A single proline, set in a loop of the divalent cation tolerance protein, is touched by four side chains of the starting nanobody. Around it lie the other parts of the site on this target: two helices, neighboring loops, and strands carrying aromatic and acidic residues. None of these binders has been made or assayed, so every structure and every effect on binding is a prediction.

The target sequence is: MLRDDDVVLIVSNAPDTAIARQIAQGLVGQGLAACVNLGAPIVSVYRWQGAVEQAEEIPLTIKTTRGAQEAVVQALGRLHPYEVPEIIVLPVTGGLTAYLDWVREQTRQPASD

The starting nanobody is: QVQLQESGGGLVQPGGSLRLSCAASGFTLSDYIMSWVRQAPGEGREWVSYILDKSDVTYYADSVKGRFTIARDNVKNTLYLLMDSLKSDDTAVYYCARVRTGPRVSLKDEGYDVWGQGTQVTVSS

Computed backbone of the complex, before any changes:
């Protein structure tokens, strides 16, 4: 069964490094992500209004938990300049226990009371 | 008719402050991501800042972060750029620009569909 402390990866892309950095700092600073990796620039190829287009983007890989997932998705929706940003959640099926515990600790949500 | 008109530029000493205004007509400013872009003599255009339409979240280029503030007044349909701690490197023509709608946002010139005529800011030592 899916649990709130299950670790997940959330992937997104930003249009440049300045925006990617501000998003990452916001998520980590609010305790919504334990870590956000900013990748090297990538080329995204996609279809829009009948044409194949491309754009340069900065990948974001967000380490968080299922319990924080909804808050991360909402925060990305507010912070991201795209109308429909790429926000995809991937389950983490295993890893180094100490690392996964650290992710859980850094993203622990406040108790409900 | 869709138009953007900048004002408020001028000559200022290093360390000084200016407020730029950008009046929009023919469209509602808050329906679009709005941007400030600048061009120094002999150089390409450099993105300065923009403000999101859906959340009013703001973003800044590293070169101006902490010194410049973008703001929007929806009642006056006007965009502002508050510039503090000005340096000689800030000398440029400043443009107000409307971000093109689409699946991606670009900070390059093709990412904007409406431009103002620009206002000159000169920071002289």
């Amino acid at each position: 069964m899916l649990r709130d402390d299950d670790v997940v990866l959330i992937v997104s892309n930003a249009p440049d490094t300045a925006i990617a950095r501000q998003i990452a700092q916001g998520l980590v600073g609010q305790g919504l992500a334990a870590c956000v990796n900013l990748g090297a620039p990538i080329v995204s190829v996609y279809r829009w209004q009948g044409a194949v287009e491309q754009a340069e983007e900065i990948p974001l890989t967000i380490k968080t938990t299922r319990g924080a997932q909804e808050a991360v998705v909402q925060a990305l929706g507010r912070l991201h300049p795209y109308e429909v940003p790429e926000i995809i959640v991937l389950p983490v099926t295993g890893g180094l226990t100490a690392y996964l515990d650290w992710v859980r600790e850094q993203t622990r949500q406040p108790a409900s009371d | 008719q869709v138009q953007l008109q900048e004002s408020g530029g001028g000559l200022v000493q290093p360390g000084g402050s200016l407020r730029l205004s950008c009046a929009a007509s023919g469209f509602t400013l808050s329906d679009y991501i709005m941007s400030w872009v600048r061009q120094a003599p002999g150089e390409g255009r450099e993105w300065v800042s923009y403000i999101l339409d859906k959340s009013d979240v703001t973003y800044y280029a590293d070169s101006v972060k902490g010194r410049f503030t973008i703001a929007r007044d929806n009642v006056k349909n006007t965009l502002y750029l508050l510039m503090d701690s000005l340096k000689s490197d800030d000398t440029a023509v400043y443009y107000c620009a409307r971000v093109r709608t689409g699946p991606r946002v670009s900070l390059k010139d093709e990412g904007y569909d409406v431009w103002g005529q620009g206002t000159q800011v000169t920071v002289s030592s």

Residues are numbered sequentially along each chain, without an antibody numbering scheme. Each candidate is built from the reference, meaning the best design so far, and is compared with it.

Q: The binder's P103, in CDR3, rests against the target's Y46 and W48. What does P103L do?

A: Predicted affinity is essentially unchanged. Leucine meets the same two aromatic residues, apparently with no advantage over proline.

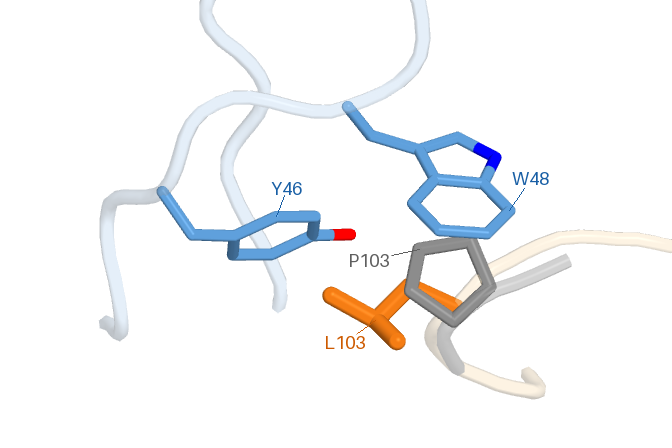
P103L beside target Y46 and W48, with the old side chain in gray, the new one in orange and target residues in blue. The close-ups each come from a single predicted structure, whose polar contacts are dashed; a bond that most other predictions lack is treated as absent in the text.

Q: What if that proline next to target Y46 and W48 becomes aromatic itself, with P103F?

A: The candidate ranks better and becomes the reference. F103 touches the same pair, and its broad ring plausibly suits their flat faces. Elsewhere, binder R104 gains a hydrogen bond to the target's V84 backbone and stops packing against target E57, though their salt bridge remains. Binder L107 leaves target D16.

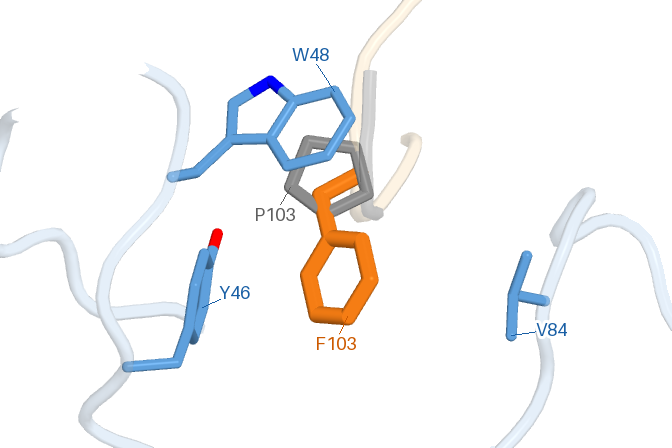
P103F with target Y46, W48 and V84.

Q: Binder V57, in CDR2, only grazes target R78 and L79. Binder R104, in CDR3, lies against target Y46, A55 and Y82, besides bonding to E57 and V84. How do V57W and R104Y fare together?

A: Predicted affinity falls. W57 settles against target L79, and binder L107 regains target D16. Y104 contacts the target's Y46, A55, E57 and Y82, but makes neither of arginine's polar bonds. This pair alone cannot tell us which mutation is responsible.

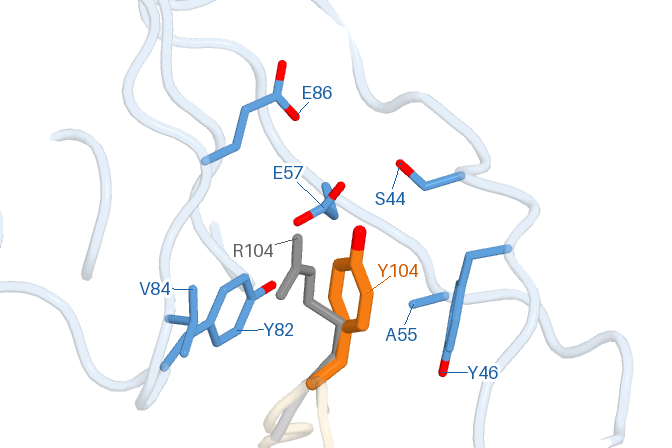
R104Y, one mutation of the pair, near target Y46, A55, E57 and Y82.

Q: What about R104Y alone, replacing the arginine that bonds to target E57 and V84?

A: It also comes out behind in the prediction, so V57W is not needed for a loss. Tyrosine touches target S44, Y46, A55, E57 and Y82. The cost could lie in the missing polar bonds or in fitting a rigid ring here.

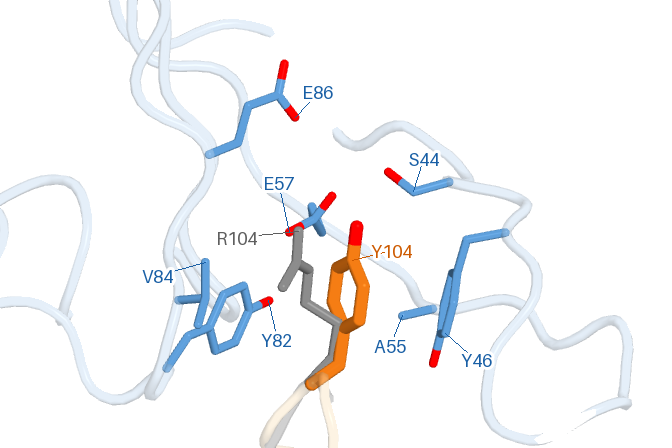
R104Y among target S44, Y46, A55, E57 and Y82.

Q: Binder L52, in CDR2, sits against the target's central proline, P81, while binder F103 meets target Y46 and W48. What follows from L52D with F103I?

A: The candidate ranks far worse, and the prediction cannot place it reliably on the target, so there are no contacts to interpret. A charge against the nonpolar proline ring may be costly, but the branched isoleucine could also contribute.

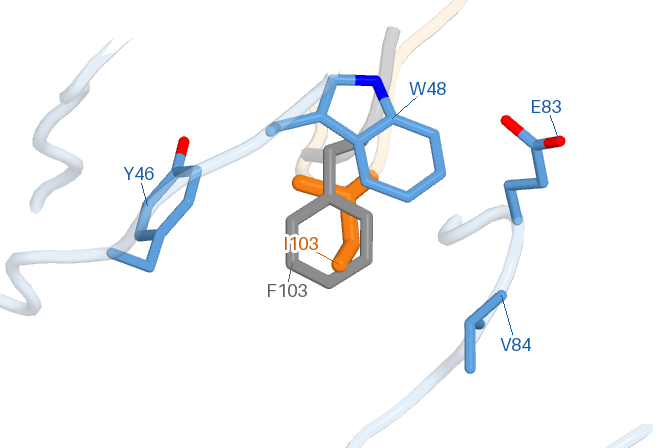
F103I with target Y46, W48, E83 and V84.

Q: Binder R104 forms a salt bridge with target E57 and lies along Y46, A55 and Y82. What happens with the uncharged chain of R104M?

A: Predicted affinity holds about level. Methionine contacts the same five target residues as tyrosine did, and likewise lacks both polar bonds. This suggests that a slender, flexible shape matters more here than charge. The reference keeps arginine.

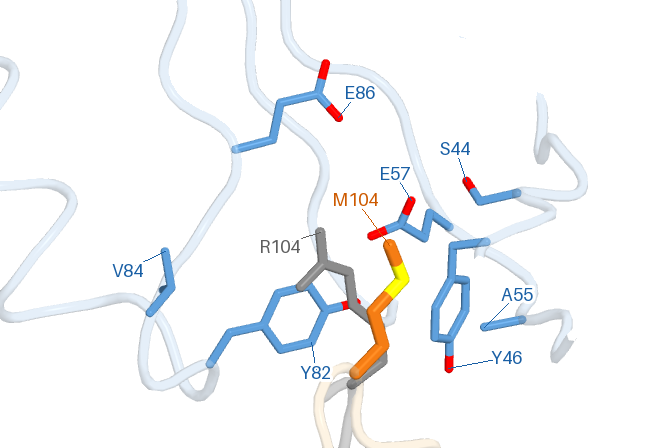
R104M among target S44, Y46, A55, E57 and Y82.

Q: Binder K54, in CDR2, donates hydrogen bonds to the target backbone at G77 and Y82. What does the charge reversal K54D bring?

A: The candidate is predicted to bind worse. D54 finds no lasting partner on the target, although the backbone of binder T58 gains a hydrogen bond to target Q22. The likely reason is that lysine can donate to backbone carbonyls, whereas aspartate's carboxylate cannot.

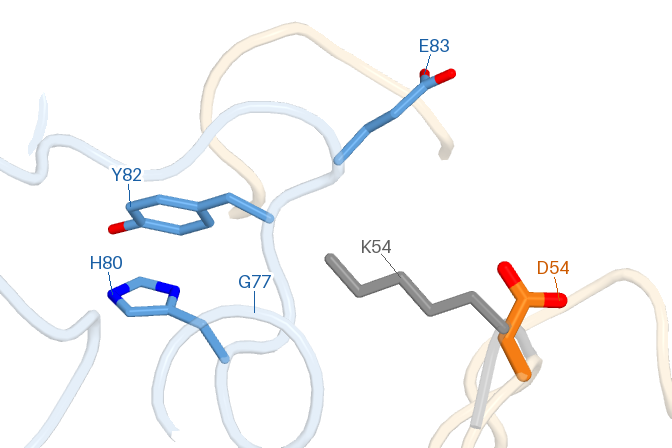
K54D near target G77, H80, Y82 and E83.

Q: Binder S55, in CDR2, touches target R78 and hydrogen bonds to its backbone. How does S55W do alongside F103M, which replaces the ring facing target Y46 and W48?

A: Predicted affinity is lower. Both new side chains keep those neighbors, but the hydrogen bond to R78 disappears, as does the one from binder R104 to target V84. Binder R104 and L107 add packing against target E57 and D16, respectively. The lost bonds or the lost ring may matter, but the two mutations cannot be separated.

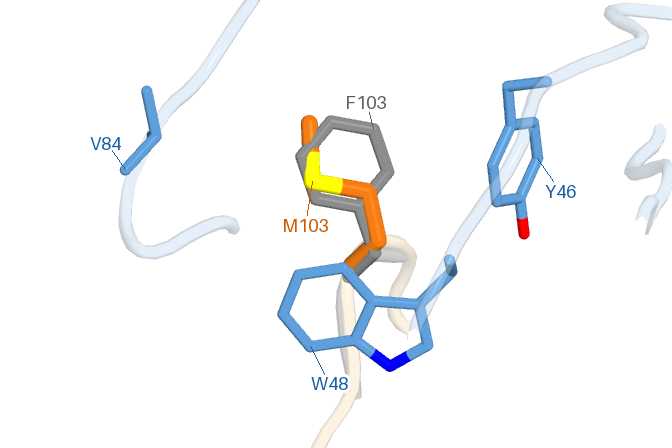
F103M with target Y46, W48 and V84.

Q: Binder R104 reaches target Y46, A55, E57, Y82 and V84. What comes of putting the largest side chain there, with R104W?

A: Predicted affinity falls sharply. Tryptophan retains only Y46 and Y82. Binder F103 also trades target Y46 for V84, and binder V105 loses target P81, so the bulky ring appears to displace its CDR3 neighbors.

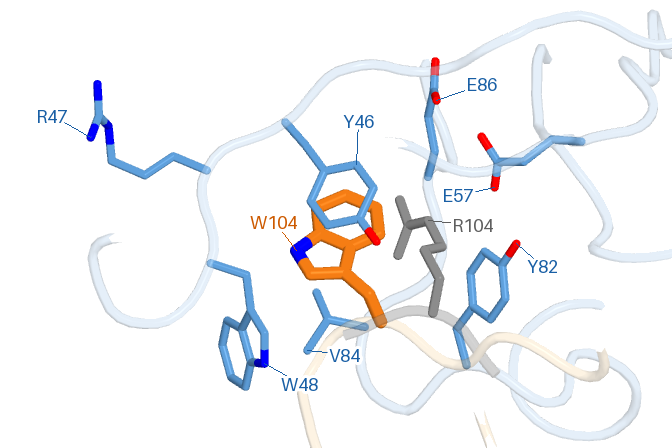
R104W near target Y46, W48, E57 and Y82.

Q: And R104F, a smaller ring in place of the arginine paired with target E57?

A: This candidate ranks worse. Phenylalanine touches target S44, Y46, A55, E57 and Y82, just as methionine does. The list of partners therefore does not explain the difference, though ring rigidity might.

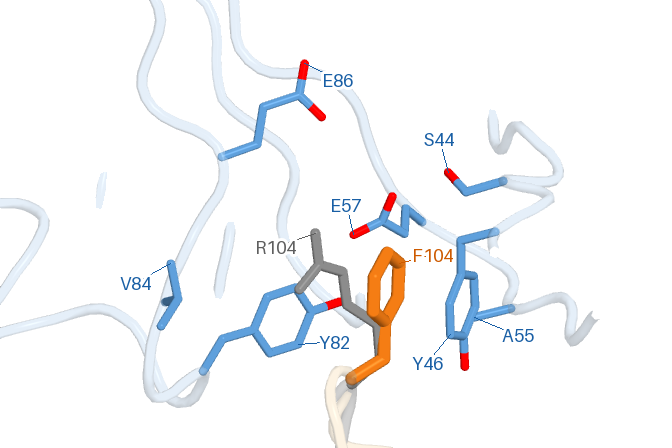
R104F among target S44, Y46, A55, E57 and Y82.

Q: Binder L52 makes a nonpolar contact with target P81. How does the conservative mutation L52M compare?

A: It comes out behind in the prediction, even though methionine keeps P81 and adds target H80. Leucine's compact branched shape may simply fit better. Touching more residues does not guarantee a gain.

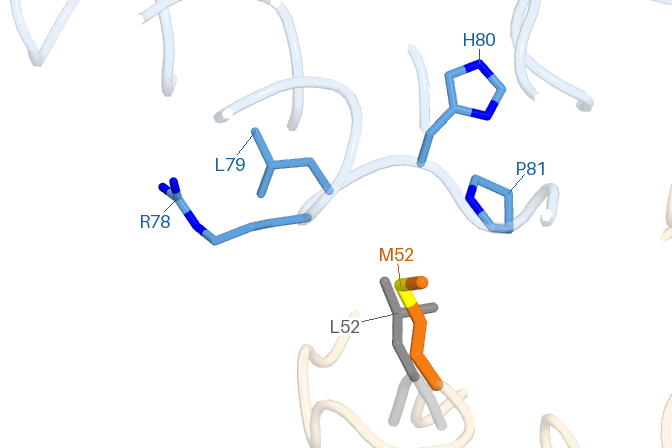
L52M beside target R78, L79, H80 and P81.

Q: What does S55H do to a design whose serine contacts target R78 and bonds to its backbone?

A: The two designs rank about equally, and the reference stays. Histidine lies against R78 without the hydrogen bond, and binder V105 loses target P81. Serine's bond thus seems replaceable.

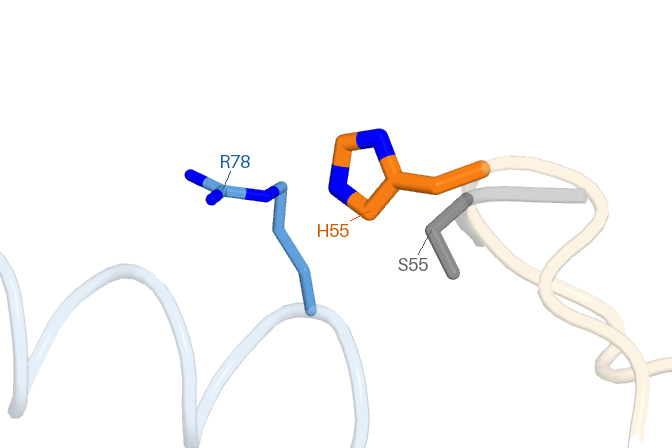
S55H beside target R78.

Q: Binder D53, in CDR2, sits near the similarly charged target E83, and binder S55 bonds to target R78. What is the effect of D53N with S55D?

A: Predicted affinity rises, and both mutations enter the reference. N53 has no persistent target contact, and D55 only brushes R78. Binder Y50 gains a hydrogen bond to target D16 and binder L107 meets target P15, while binder V105 loses target P81. Moving a negative charge away from E83 and toward R78 plausibly improves the electrostatics, though neither mutation is tested alone.

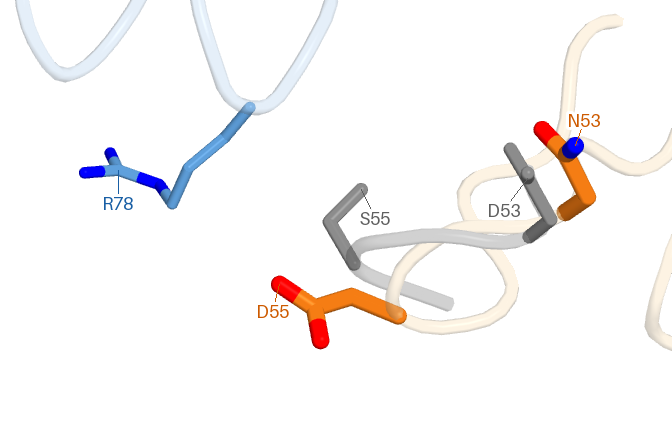
S55D and D53N with target R78.

Q: Binder F103 faces target Y46 and W48, while S106, also in CDR3, holds no regular contact. Where do F103P and S106N leave the design?

A: It comes out far behind in the prediction. Proline still touches both aromatics, and N106 remains unengaged. However, binder R104 loses its hydrogen bond to target V84 while gaining packing against E57, and binder K108 loses a salt bridge to target E56. Giving up phenylalanine probably contributes, but S106N may also alter the loop.

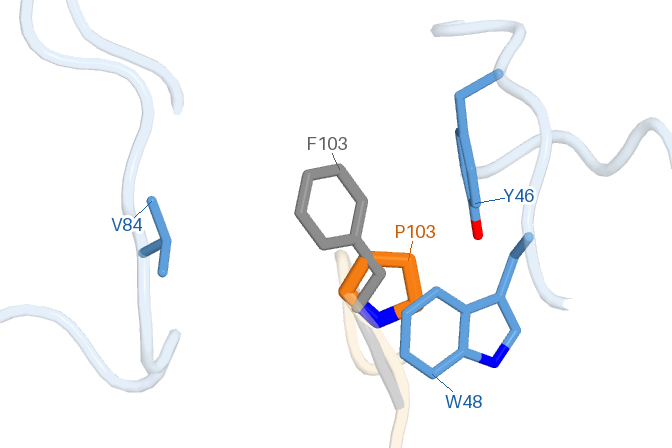
F103P with target Y46, W48 and V84.

Q: Binder I33, in CDR1, is another nonpolar neighbor of target P81. What happens with I33D?

A: The candidate is predicted to bind better and becomes the reference. D33 hardly reaches P81, but the binder's framework W47 now contacts target D16 and I19, with a hydrogen bond to D16. Binder Y50 gives up those two partners, and binder R104 loses its bond to target V84. The benefit may come from a shift in how the nanobody sits, since aspartate's own contacts do not explain it.

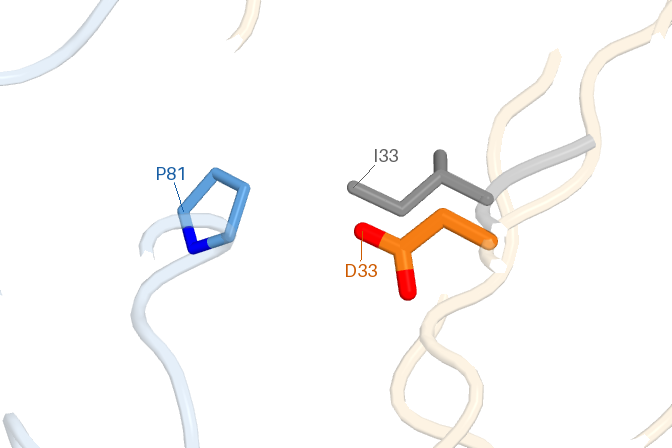
I33D beside target P81.

Q: In CDR3, binder F103 lies against target Y46 and W48, and binder K108 pairs with target E56. What do F103P and K108G do together?

A: Predicted affinity is lower. Proline keeps both aromatic neighbors, glycine loses the salt bridge, and binder L107 moves from target P15 to D16. A smaller contact surface, the missing charge or a looser loop could each play a part.

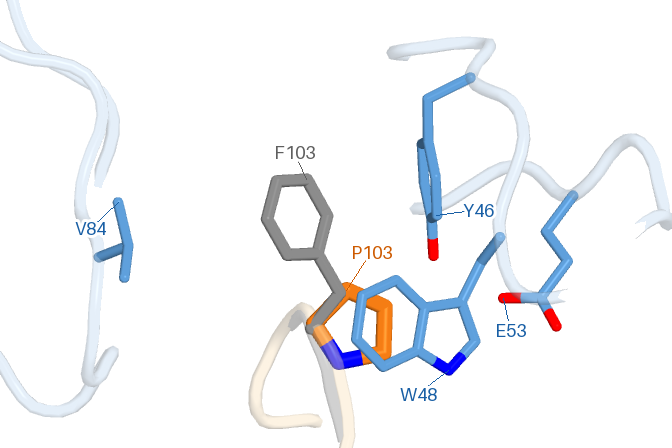
F103P near target Y46, W48, E53 and V84.

Q: Suppose the binder's leucine against target P81 becomes tryptophan. How does L52W rank?

A: It ranks far worse. W52 contacts target R78 instead of P81. Binder W47 loses its hydrogen bond to target D16 and its packing with A18 and I19, while binder L107 picks up D16. The extra bulk seems to unseat a separate part of the interface.

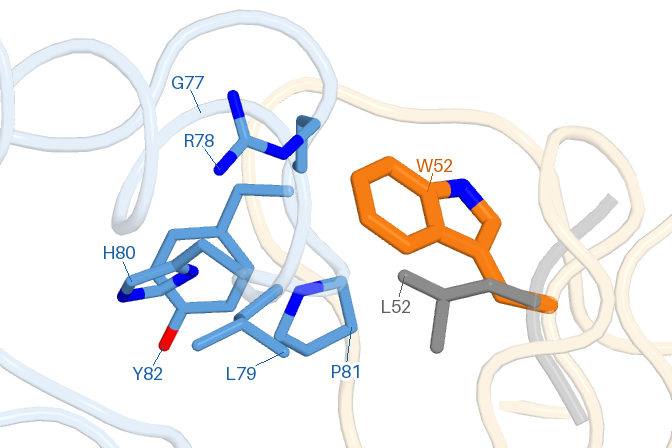
L52W along the target stretch from G77 to Y82.

Q: With the present reference, what does F103L do at the contact with target Y46 and W48?

A: Predicted affinity scarcely moves, and phenylalanine stays. Leucine keeps both partners. Earlier it only matched proline, which phenylalanine beat, so the preference here may depend on the surrounding design. The contacts do not settle the matter.

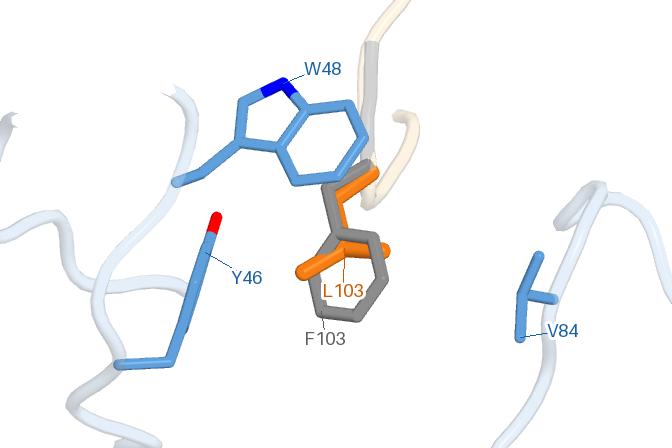
F103L with target Y46, W48 and V84.

Q: Binder L52 rests against target P81 with a side chain that cannot hydrogen bond. What about L52Y?

A: Predicted affinity is much lower. Tyrosine touches target H80 and P81 and bonds to the H80 backbone, and binder L107 gains target D16. Yet binder K54 loses its bond to target G77, and binder W47 loses its bond to target D16 and its contact with I19. As with tryptophan, a large ring probably pushes other contacts out of place.

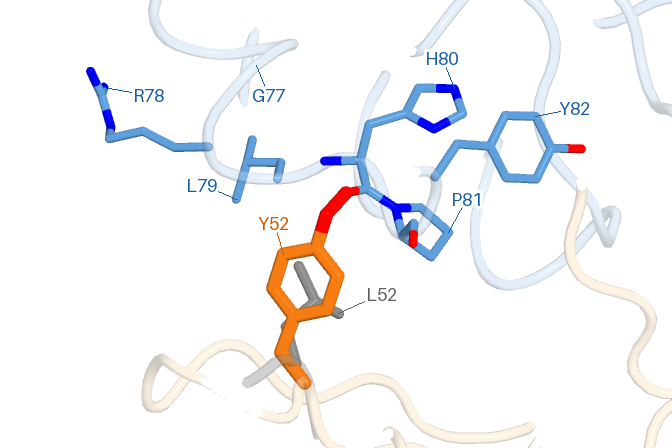
L52Y along the target stretch from G77 to Y82.

The best design overall carries I33D, D53N, S55D and P103F. It ranks far better than the start, and its interface is predicted with confidence.

Its sequence is: QVQLQESGGGLVQPGGSLRLSCAASGFTLSDYDMSWVRQAPGEGREWVSYILNKDDVTYYADSVKGRFTIARDNVKNTLYLLMDSLKSDDTAVYYCARVRTGFRVSLKDEGYDVWGQGTQVTVSS

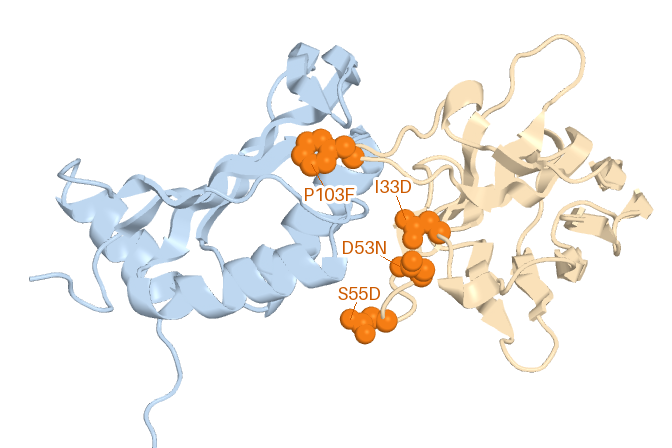
The whole final complex, with the target in pale blue, the binder in pale orange and side chains that differ from the start as orange spheres.

Around the target's P81, the predictions favor close nonpolar packing from binder Y50, L52 and V105. Leucine is preferred at 52, where methionine ranks worse and large aromatics far worse. Nearby, they favor a donor such as binder K54 for the target backbone at G77 and H80, and a neutral binder position 53 together with an acidic 55. Aspartate is preferred to isoleucine at binder position 33, but should be avoided at 54.

On the target's strands, the predictions favor phenylalanine at binder position 103 against target Y46 and W48, with leucine comparable in the final design. Binder position 104 suits a long, flexible arginine or methionine, and every aromatic tried there lowers predicted affinity.

The modelled interface also rests on binder W47 against target D16, A18 and I19, binder Y59 against target I19, Q22, I23 and L79, and salt bridges from binder D62 and K108 to target R21 and E56, although no single mutation tests these positions. Overall, the predictions favor side chains that let these patches engage together, and disfavor bulk that gains one local contact at the expense of the others.